Mutating a two-helix minibinder against GreB

The starting design is a 66-residue minibinder that lays two helices and their connecting loop against the bacterial transcription elongation factor GreB. Every structure here is modeled, and every binding outcome is a prediction drawn from those models, not a measurement.

Target: MRDDHDDDDDEAAGPRAIDGVSRYITPAGMEATRRELGALLHEERPRIVEIVSWAAGNGDRSENGDYLYGKKRLREIDRRVRFLTRRIEKAIVVDPAAQTQRNRVFFGATVTYATVEDVERTVAIVGVDEADLAAGQVSLASPIARALLGGRVGDEVRLMTPGGMELIEILAISYPEPVGADAL

Starting design: MSESEKELEELIEEALEKMVEAFANKPDLDDEEADQRMDKFFKRLQELLEALEEEKEKKRKKKKKR

Structure prediction before any mutation:
């Protein structure tokens, strides 16, 4: 079924160098990645293959539109599958609940900090490809994560912004409780 | 980006990688030793970030205002 669009800049060369800090991911991020891969492989791709196969057999104009759309979608799916597969292969899963150094900011920490205007912000530091800004997550590679990493409550650290350097103060650090931890 | 800024970014990336490798799924011998190592990485990272900011200020900060 590798009858992809064999033209132009469909070079899957866009090598995704998944190394260094880009390899780190939370258990939730890994689960989401595996879920997306499974949905592509077992649900969407088979459905699109059926559409393309049926359209190729008919040949009318309406079916030609479905044929071209389906082939394009298959290429997109296959590119995404390759990317997700490589990400799973290279990933290093780090469970925030297993962190023993809970007094310092590290991967998987939820950090509350204050800006110079006394505005409090809370971010969770997660993997590069799993961060959802709308959920308050920031990438391990982001400027704010770089500024916070290794810090303790009470530390003032420098955050680089487009407008220049800004001092922020770490107010709180938390990690999920380990499995089996006693209730308070 | 100046050559100095590029060198500092590379050093920051290297420091970040070493810190994450040292502590991801690899707990140290005891809590005190782990804290001392993390403190060392933290201070090094902060020094590099400060140096980078100083390099960027030389180019952006034209404040001759009074």
């Amino acid at each position: 079924m590798r009858d992809d669009h064999d033209d132009d800049d469909d070079e899957a060369a866009g090598p995704r160098a998944i190394d260094g800090v880009s390899r780190y991911i939370t258990p939730a991020g890994m689960e989401a990645t595996r879920r997306e891969l499974g949905a592509l492989l077992h649900e969407e791709r088979p459905r699109i293959v059926e559409i393309v196969s049926w359209a190729a057999g008919n040949g009318d104009r309406s079916e030609n539109g479905d044929y071209l759309y389906g082939k394009k979608r298959l290429r997109e799916i296959d590119r995404r599958v390759r990317f997700l597969t490589r990400r799973i292969e290279k990933a290093i899963v780090v469970d925030p609940a297993a962190q023993t150094q809970r007094n310092r900011v590290f991967f998987g920490a939820t950090v509350t900090y204050a800006t110079v205007e006394d505005v409090e912000r809370t971010v969770a530091i997660v993997g590069v490809d799993e961060a959802d800004l709308a959920a308050g997550q920031v990438s391990l590679a982001s400027p704010i994560a770089r500024a916070l990493l290794g810090g303790r409550v009470g530390d003032e650290v420098r955050l680089m912004t487009p407008g220049g350097m800004e001092l922020i103060e770490i107010l709180a650090i938390s990690y999920p409780e380990p499995v089996g931890a006693d209730a308070l | 980006m100046s050559e100095s800024e590029k060198e500092l970014e590379e050093l920051i990336e290297e420091a970040l990688e070493k810190m994450v490798e040292a502590f991801a799924n690899k707990p140290d011998l005891d809590d005190e030793e782990a804290d001392q190592r993390m403190d060392k990485f933290f201070k090094r990272l902060q020094e590099l970030l400060e140096a980078l900011e100083e390099e960027k200020e030389k180019k952006r900060k034209k404040k001759k205002k009074r």

Binder helix 1 runs past target R146 toward a hydrophobic patch formed by target Y24, F106, L140 and L149. The loop meets target V93 and V94. Helix 2 covers target G150 and G151 and forms salt bridges with target R104 and R158.

Each candidate mutates the current lead, initially the starting design. Its mutations carry forward only if it becomes the new lead. Residues belong to the binder unless marked as the target's.

The first candidate is M38N+E50K. M38 rests on target R104, F106 and G150, and E50 pairs with target R158. The variant is predicted to bind far less strongly than the current lead. No reliable pose emerges, but losing a nonpolar contact and setting lysine beside arginine could both hurt.

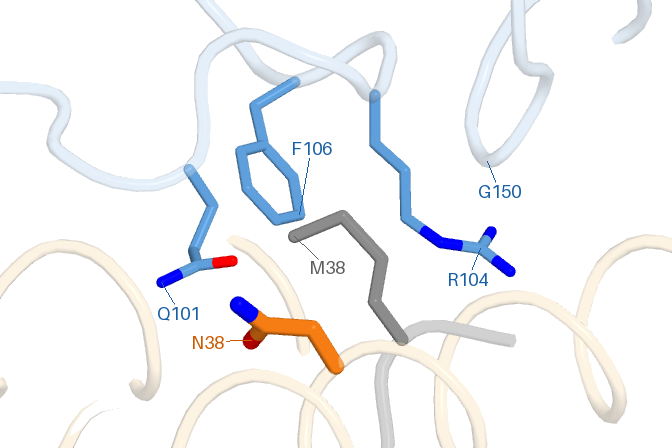
M38N near target Q101, R104, F106 and G150, with the old side chain gray, the new one orange and target residues blue. Each close-up shows one of several predicted models, with close polar atoms joined by dashes; a bond that most other predictions lack is treated as absent in the text.

In F23R+E53Y, F23 starts against target F106, and E53 against target M160 and M165. In the model, this binder falls far short of the lead. Its placement is uncertain. One plausible cost is putting a charge where aromatic rings meet.

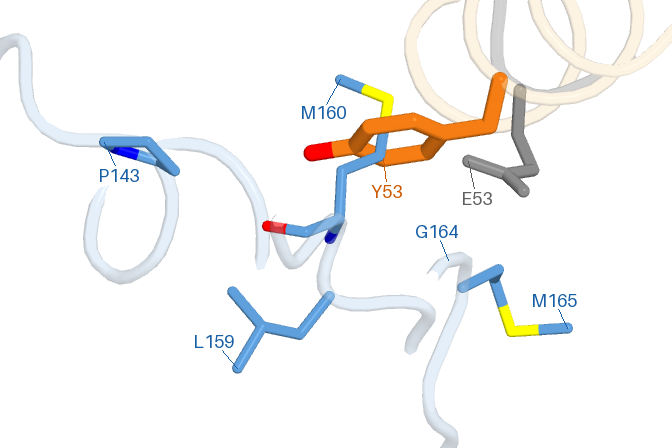
E53Y with target P143, M160 and M165.

D39Q+E50Q neutralizes the acids that pair with target R104 and R158, respectively. The predicted outcome is a large loss of affinity. Q39 still touches target R104 without the salt bridge, while Q50 has no stable partner. D35 gains a bridge to target R152, apparently too little to compensate.

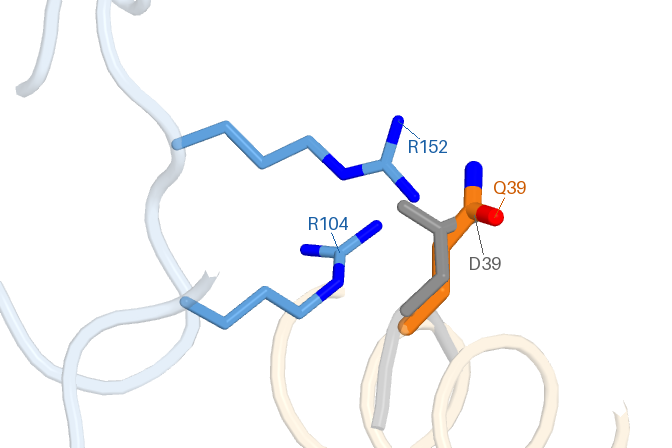
D39Q with target R104 and R152.

E9L+D39N changes E9, salt-bridged to target R146, and D39, salt-bridged to target R104. Modeled binding is much weaker than the lead's. There is no dependable pose, so the missing charge pairs are only a likely explanation.

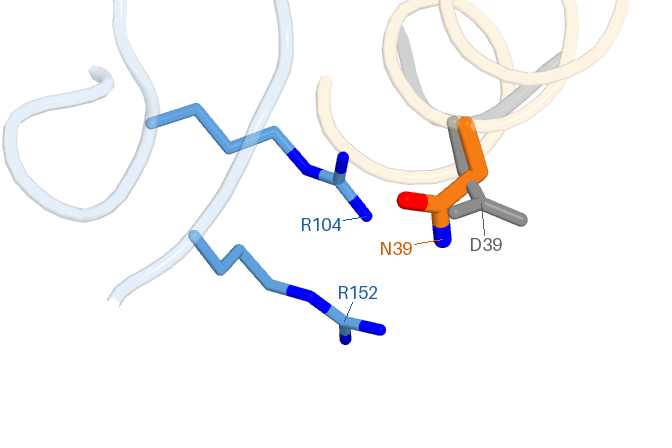
D39N beside target R104 and R152.

V20A+L49F alters V20, which sits on target Y24 and L140, and L49, which lies along target R146. The binder is predicted to underperform the lead by a wide margin. The model cannot place it confidently. Alanine may leave a hollow, and phenylalanine may crowd the arginine.

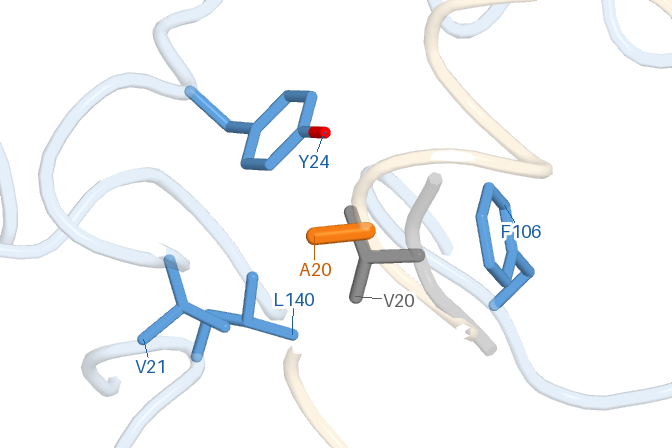
V20A among target V21, Y24, F106 and L140.

In A34V+L45K, A34 contacts target Q101, while L45 only grazes target R146 and L149. The prediction is a loss of affinity. V34 keeps its contact, and K45 hydrogen-bonds to the backbone of target R146, A147 and L149. However, N25 and Q46 lose their own bonds to the target backbone, and the new ones may not repay the cost of stripping water from lysine.

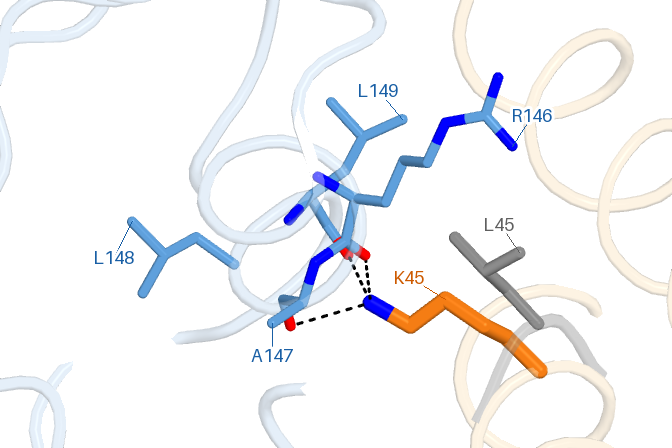
L45K with target R146, A147, L148 and L149.

E9I+M19F replaces an acid paired with target R146 and a methionine resting on target L149. The variant is expected to bind much less strongly than the lead. It adopts a different pose, with F19 still on target L149 and I9 lacking a steady partner. The lost charge or the rigid ring could be responsible.

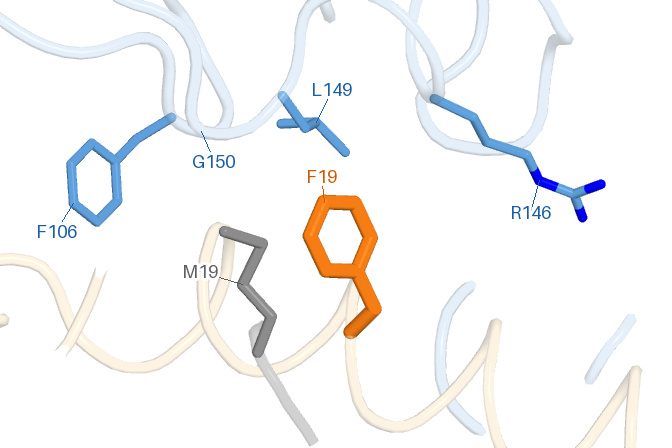
M19F with target F106, R146, L149 and G150.

In N25D+L45R, N25 hydrogen-bonds to the backbone of target V93, and L45 lightly brushes target R146 and L149. As modeled, the binder underperforms the lead. R45 bonds to the backbone of target R146, but the pose shifts and E9 and I12 leave that arginine. D25 loses its contact, probably because aspartate lacks asparagine's hydrogen-bond donor.

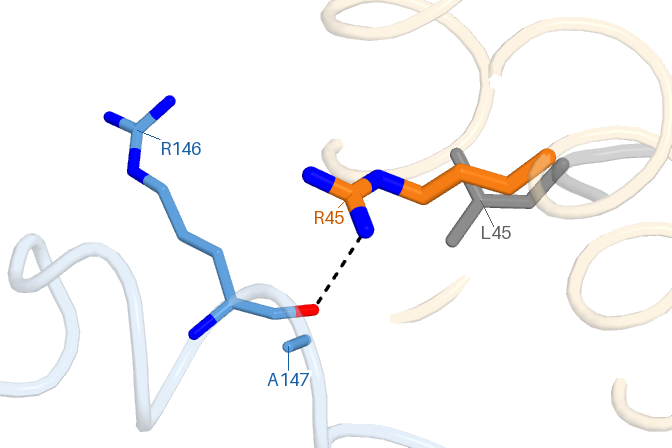
L45R beside target R146 and A147.

M38L+F42L changes M38, on target R104, F106 and G150, and F42, which covers target G150, G151, D155 and V157. Predicted affinity drops sharply. No trustworthy pose results. Glycines expose flat backbone, which branched leucine may cover less well than a ring or a flexible methionine.

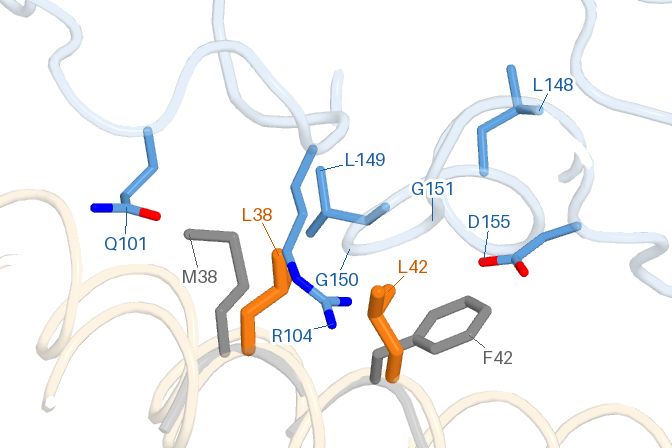
M38L+F42L with target R104, G150, G151 and D155.

E17R+A24D mutates E17, next to target G20, and the loop's A24, against target V94. Computed binding is far weaker than the lead's. The pose is unresolved, though aspartate plausibly suits its nonpolar surroundings poorly, and R17 may repel target R23.

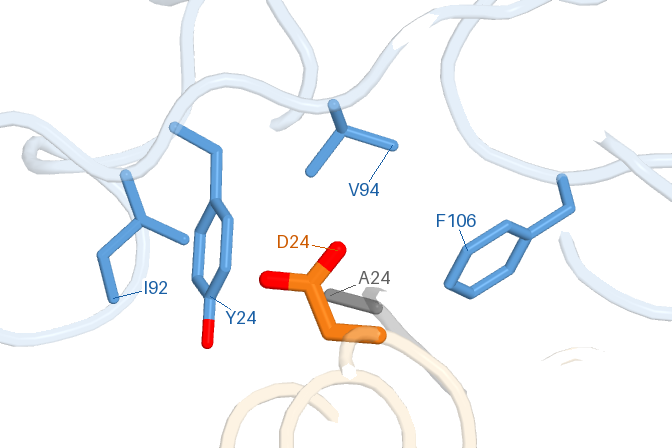
A24D among target Y24, I92, V94 and F106.

D39E+E50K lengthens the acid paired with target R104 and reverses the charge facing target R158. The modeled binder trails the lead badly. It sits differently, and neither new residue holds a contact. The reversal could explain this alone, so the effect of the longer acid remains open.

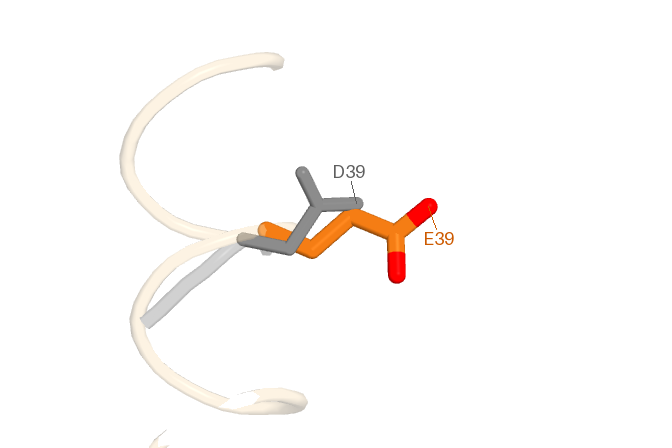
Close-up of the binder mutation D39E.

E13Y+E53L replaces E13, salt-bridged to target R146, and E53, which lies on target M160 and M165. A large loss of affinity is predicted. Neither replacement finds a lasting partner, the pose shifts, and A34, D39 and F42 lose packing. The acids may help align the helices on this arginine-rich surface.

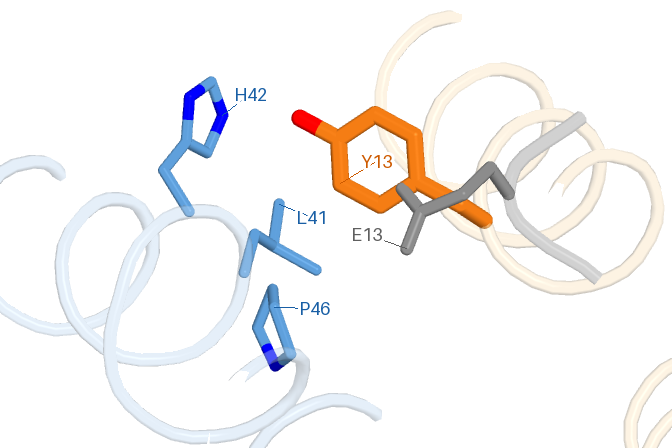
E13Y with target L41, H42 and P46, the old binder laid onto the variant's pose.

In A24I+L49Q, A24 touches target V94 and L49 touches target R146. The variant is predicted to bind far more weakly than the lead. With no credible pose, the cause is uncertain: isoleucine may overfill the space by the loop, or glutamine may weaken nonpolar packing.

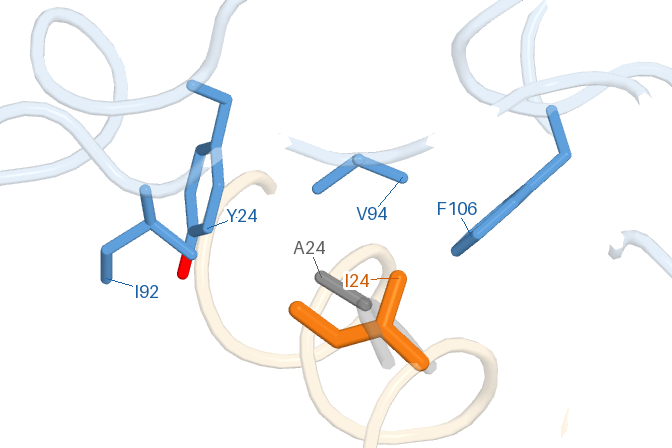
A24I among target Y24, I92, V94 and F106.

L16I+L49I swaps two leucines, both against target R146, for their isomer. In the model, the binder outperforms the current lead, and it takes that place. I16 now reaches target V21, L140 and L149 as well as R146, and I49 adds target M160. V20 also gains target F106, and L45 settles onto target R146. Branching nearer the backbone seems to fit more snugly, though neither mutation is tested alone.

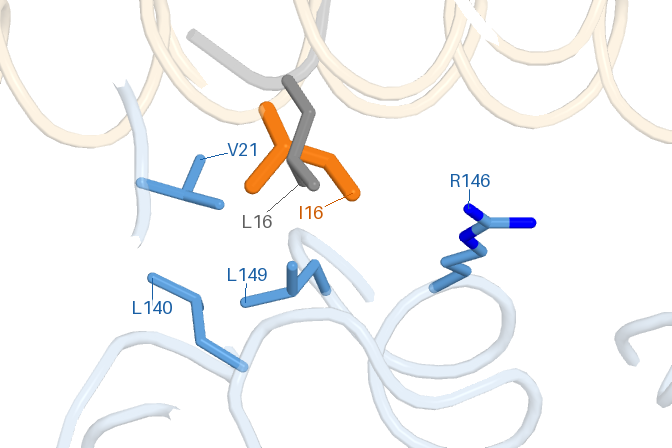
L16I with target V21, L140, R146 and L149.

On this new lead, K26N+A34N changes K26, which skims target T100, and A34, which rests on target Q101. The predicted outcome is a loss of affinity. N26 has no stable contact, N34 hardly reaches target Q101, and N25 loses its bond to target V93. This suggests that the loop seats less well.

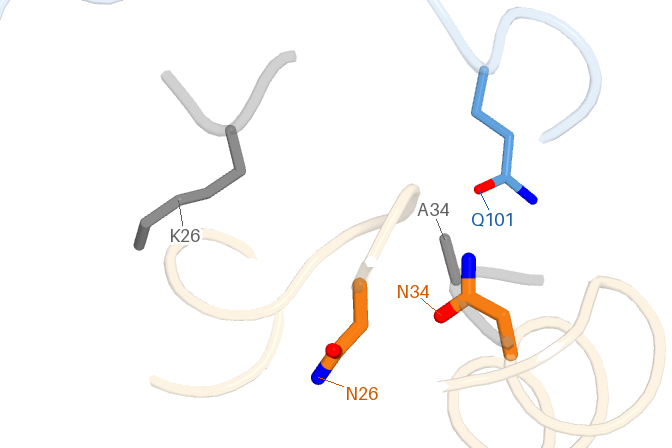
K26N+A34N with target Q101.

E17L+D31E is next. In the lead, E17 touches target G20 and pairs with target R23, while D31 only grazes target Q101. The variant is predicted to bind more strongly and becomes the current lead. L17 lies on target G20 and V21, and E31 makes a backbone hydrogen bond with target Q101. Nonpolar packing may outweigh the lost salt bridge. D31 makes the same kind of bond in the starting design, so glutamate's contribution is unclear.

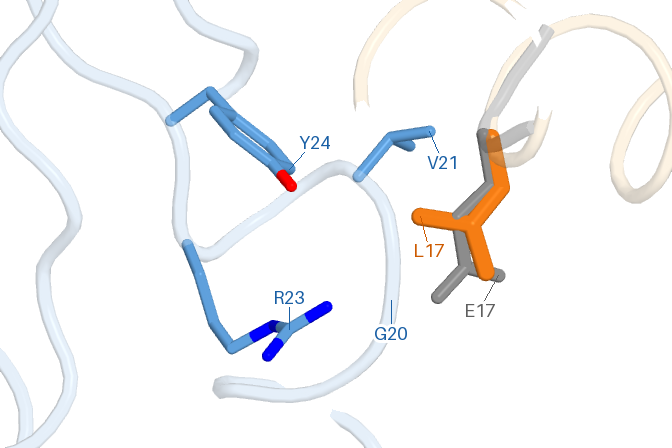
E17L with target G20, V21, R23 and Y24.

I49Y+E50K changes I49, now against target R146, and E50, against target R158. The binder is computed to underperform the lead. Y49 keeps its contact and bonds to the backbone of target R146, but I12 and L45 lose that arginine, I16 loses target L140, and K50 has no steady partner. The ring may displace its neighbors, while lysine may be repelled by target R158.

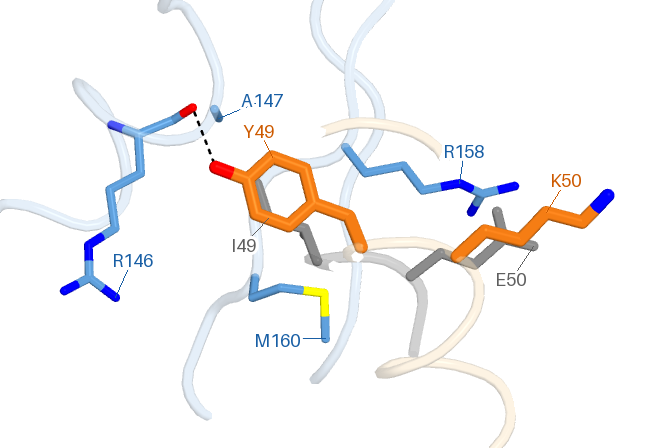
I49Y+E50K with target R146, A147, R158 and M160.

The best design overall is L16I+E17L+D31E+L49I. It has a confidently modeled interface and is predicted to bind far better than the starting design.

Final design: MSESEKELEELIEEAILKMVEAFANKPDLDEEEADQRMDKFFKRLQELIEALEEEKEKKRKKKKKR

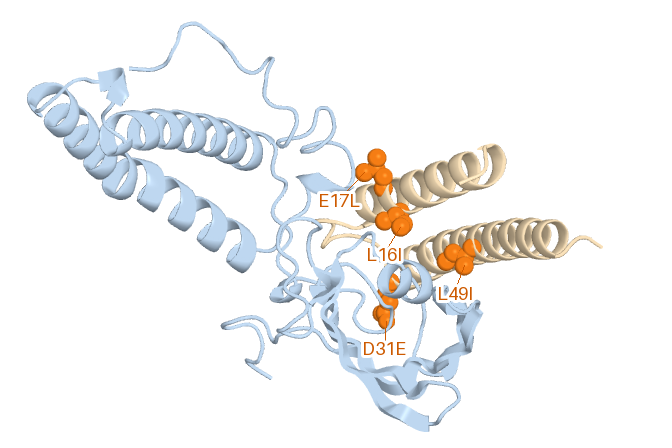
The final complex, with the target pale blue, the binder pale orange and the side chains changed from the start as orange spheres.

The predictions favor a binder that surrounds target R146 with aliphatic side chains, here I12, I16, L45 and I49, while E9 meets its charged tip. L17, M19, V20, F23 and a small A24 extend the nonpolar face across target V21, Y24, V94, F106 and L140. Flexible M38 and aromatic F42 cover the stretch around target G150. Around this core, the models favor acids at binder positions 21, 35, 39, 50 and 53, facing target R23, R104 and R158, and amides at 25 and 46 to bond with the target backbone.

The predictions disfavor neutralizing or reversing the helix 2 acids, adding charge to the nonpolar face, and placing an aromatic ring at binder position 49. New hydrogen bonds bring no predicted gain here when existing contacts are lost along with them. Because every candidate carries a pair of mutations, these preferences for individual positions remain inferences.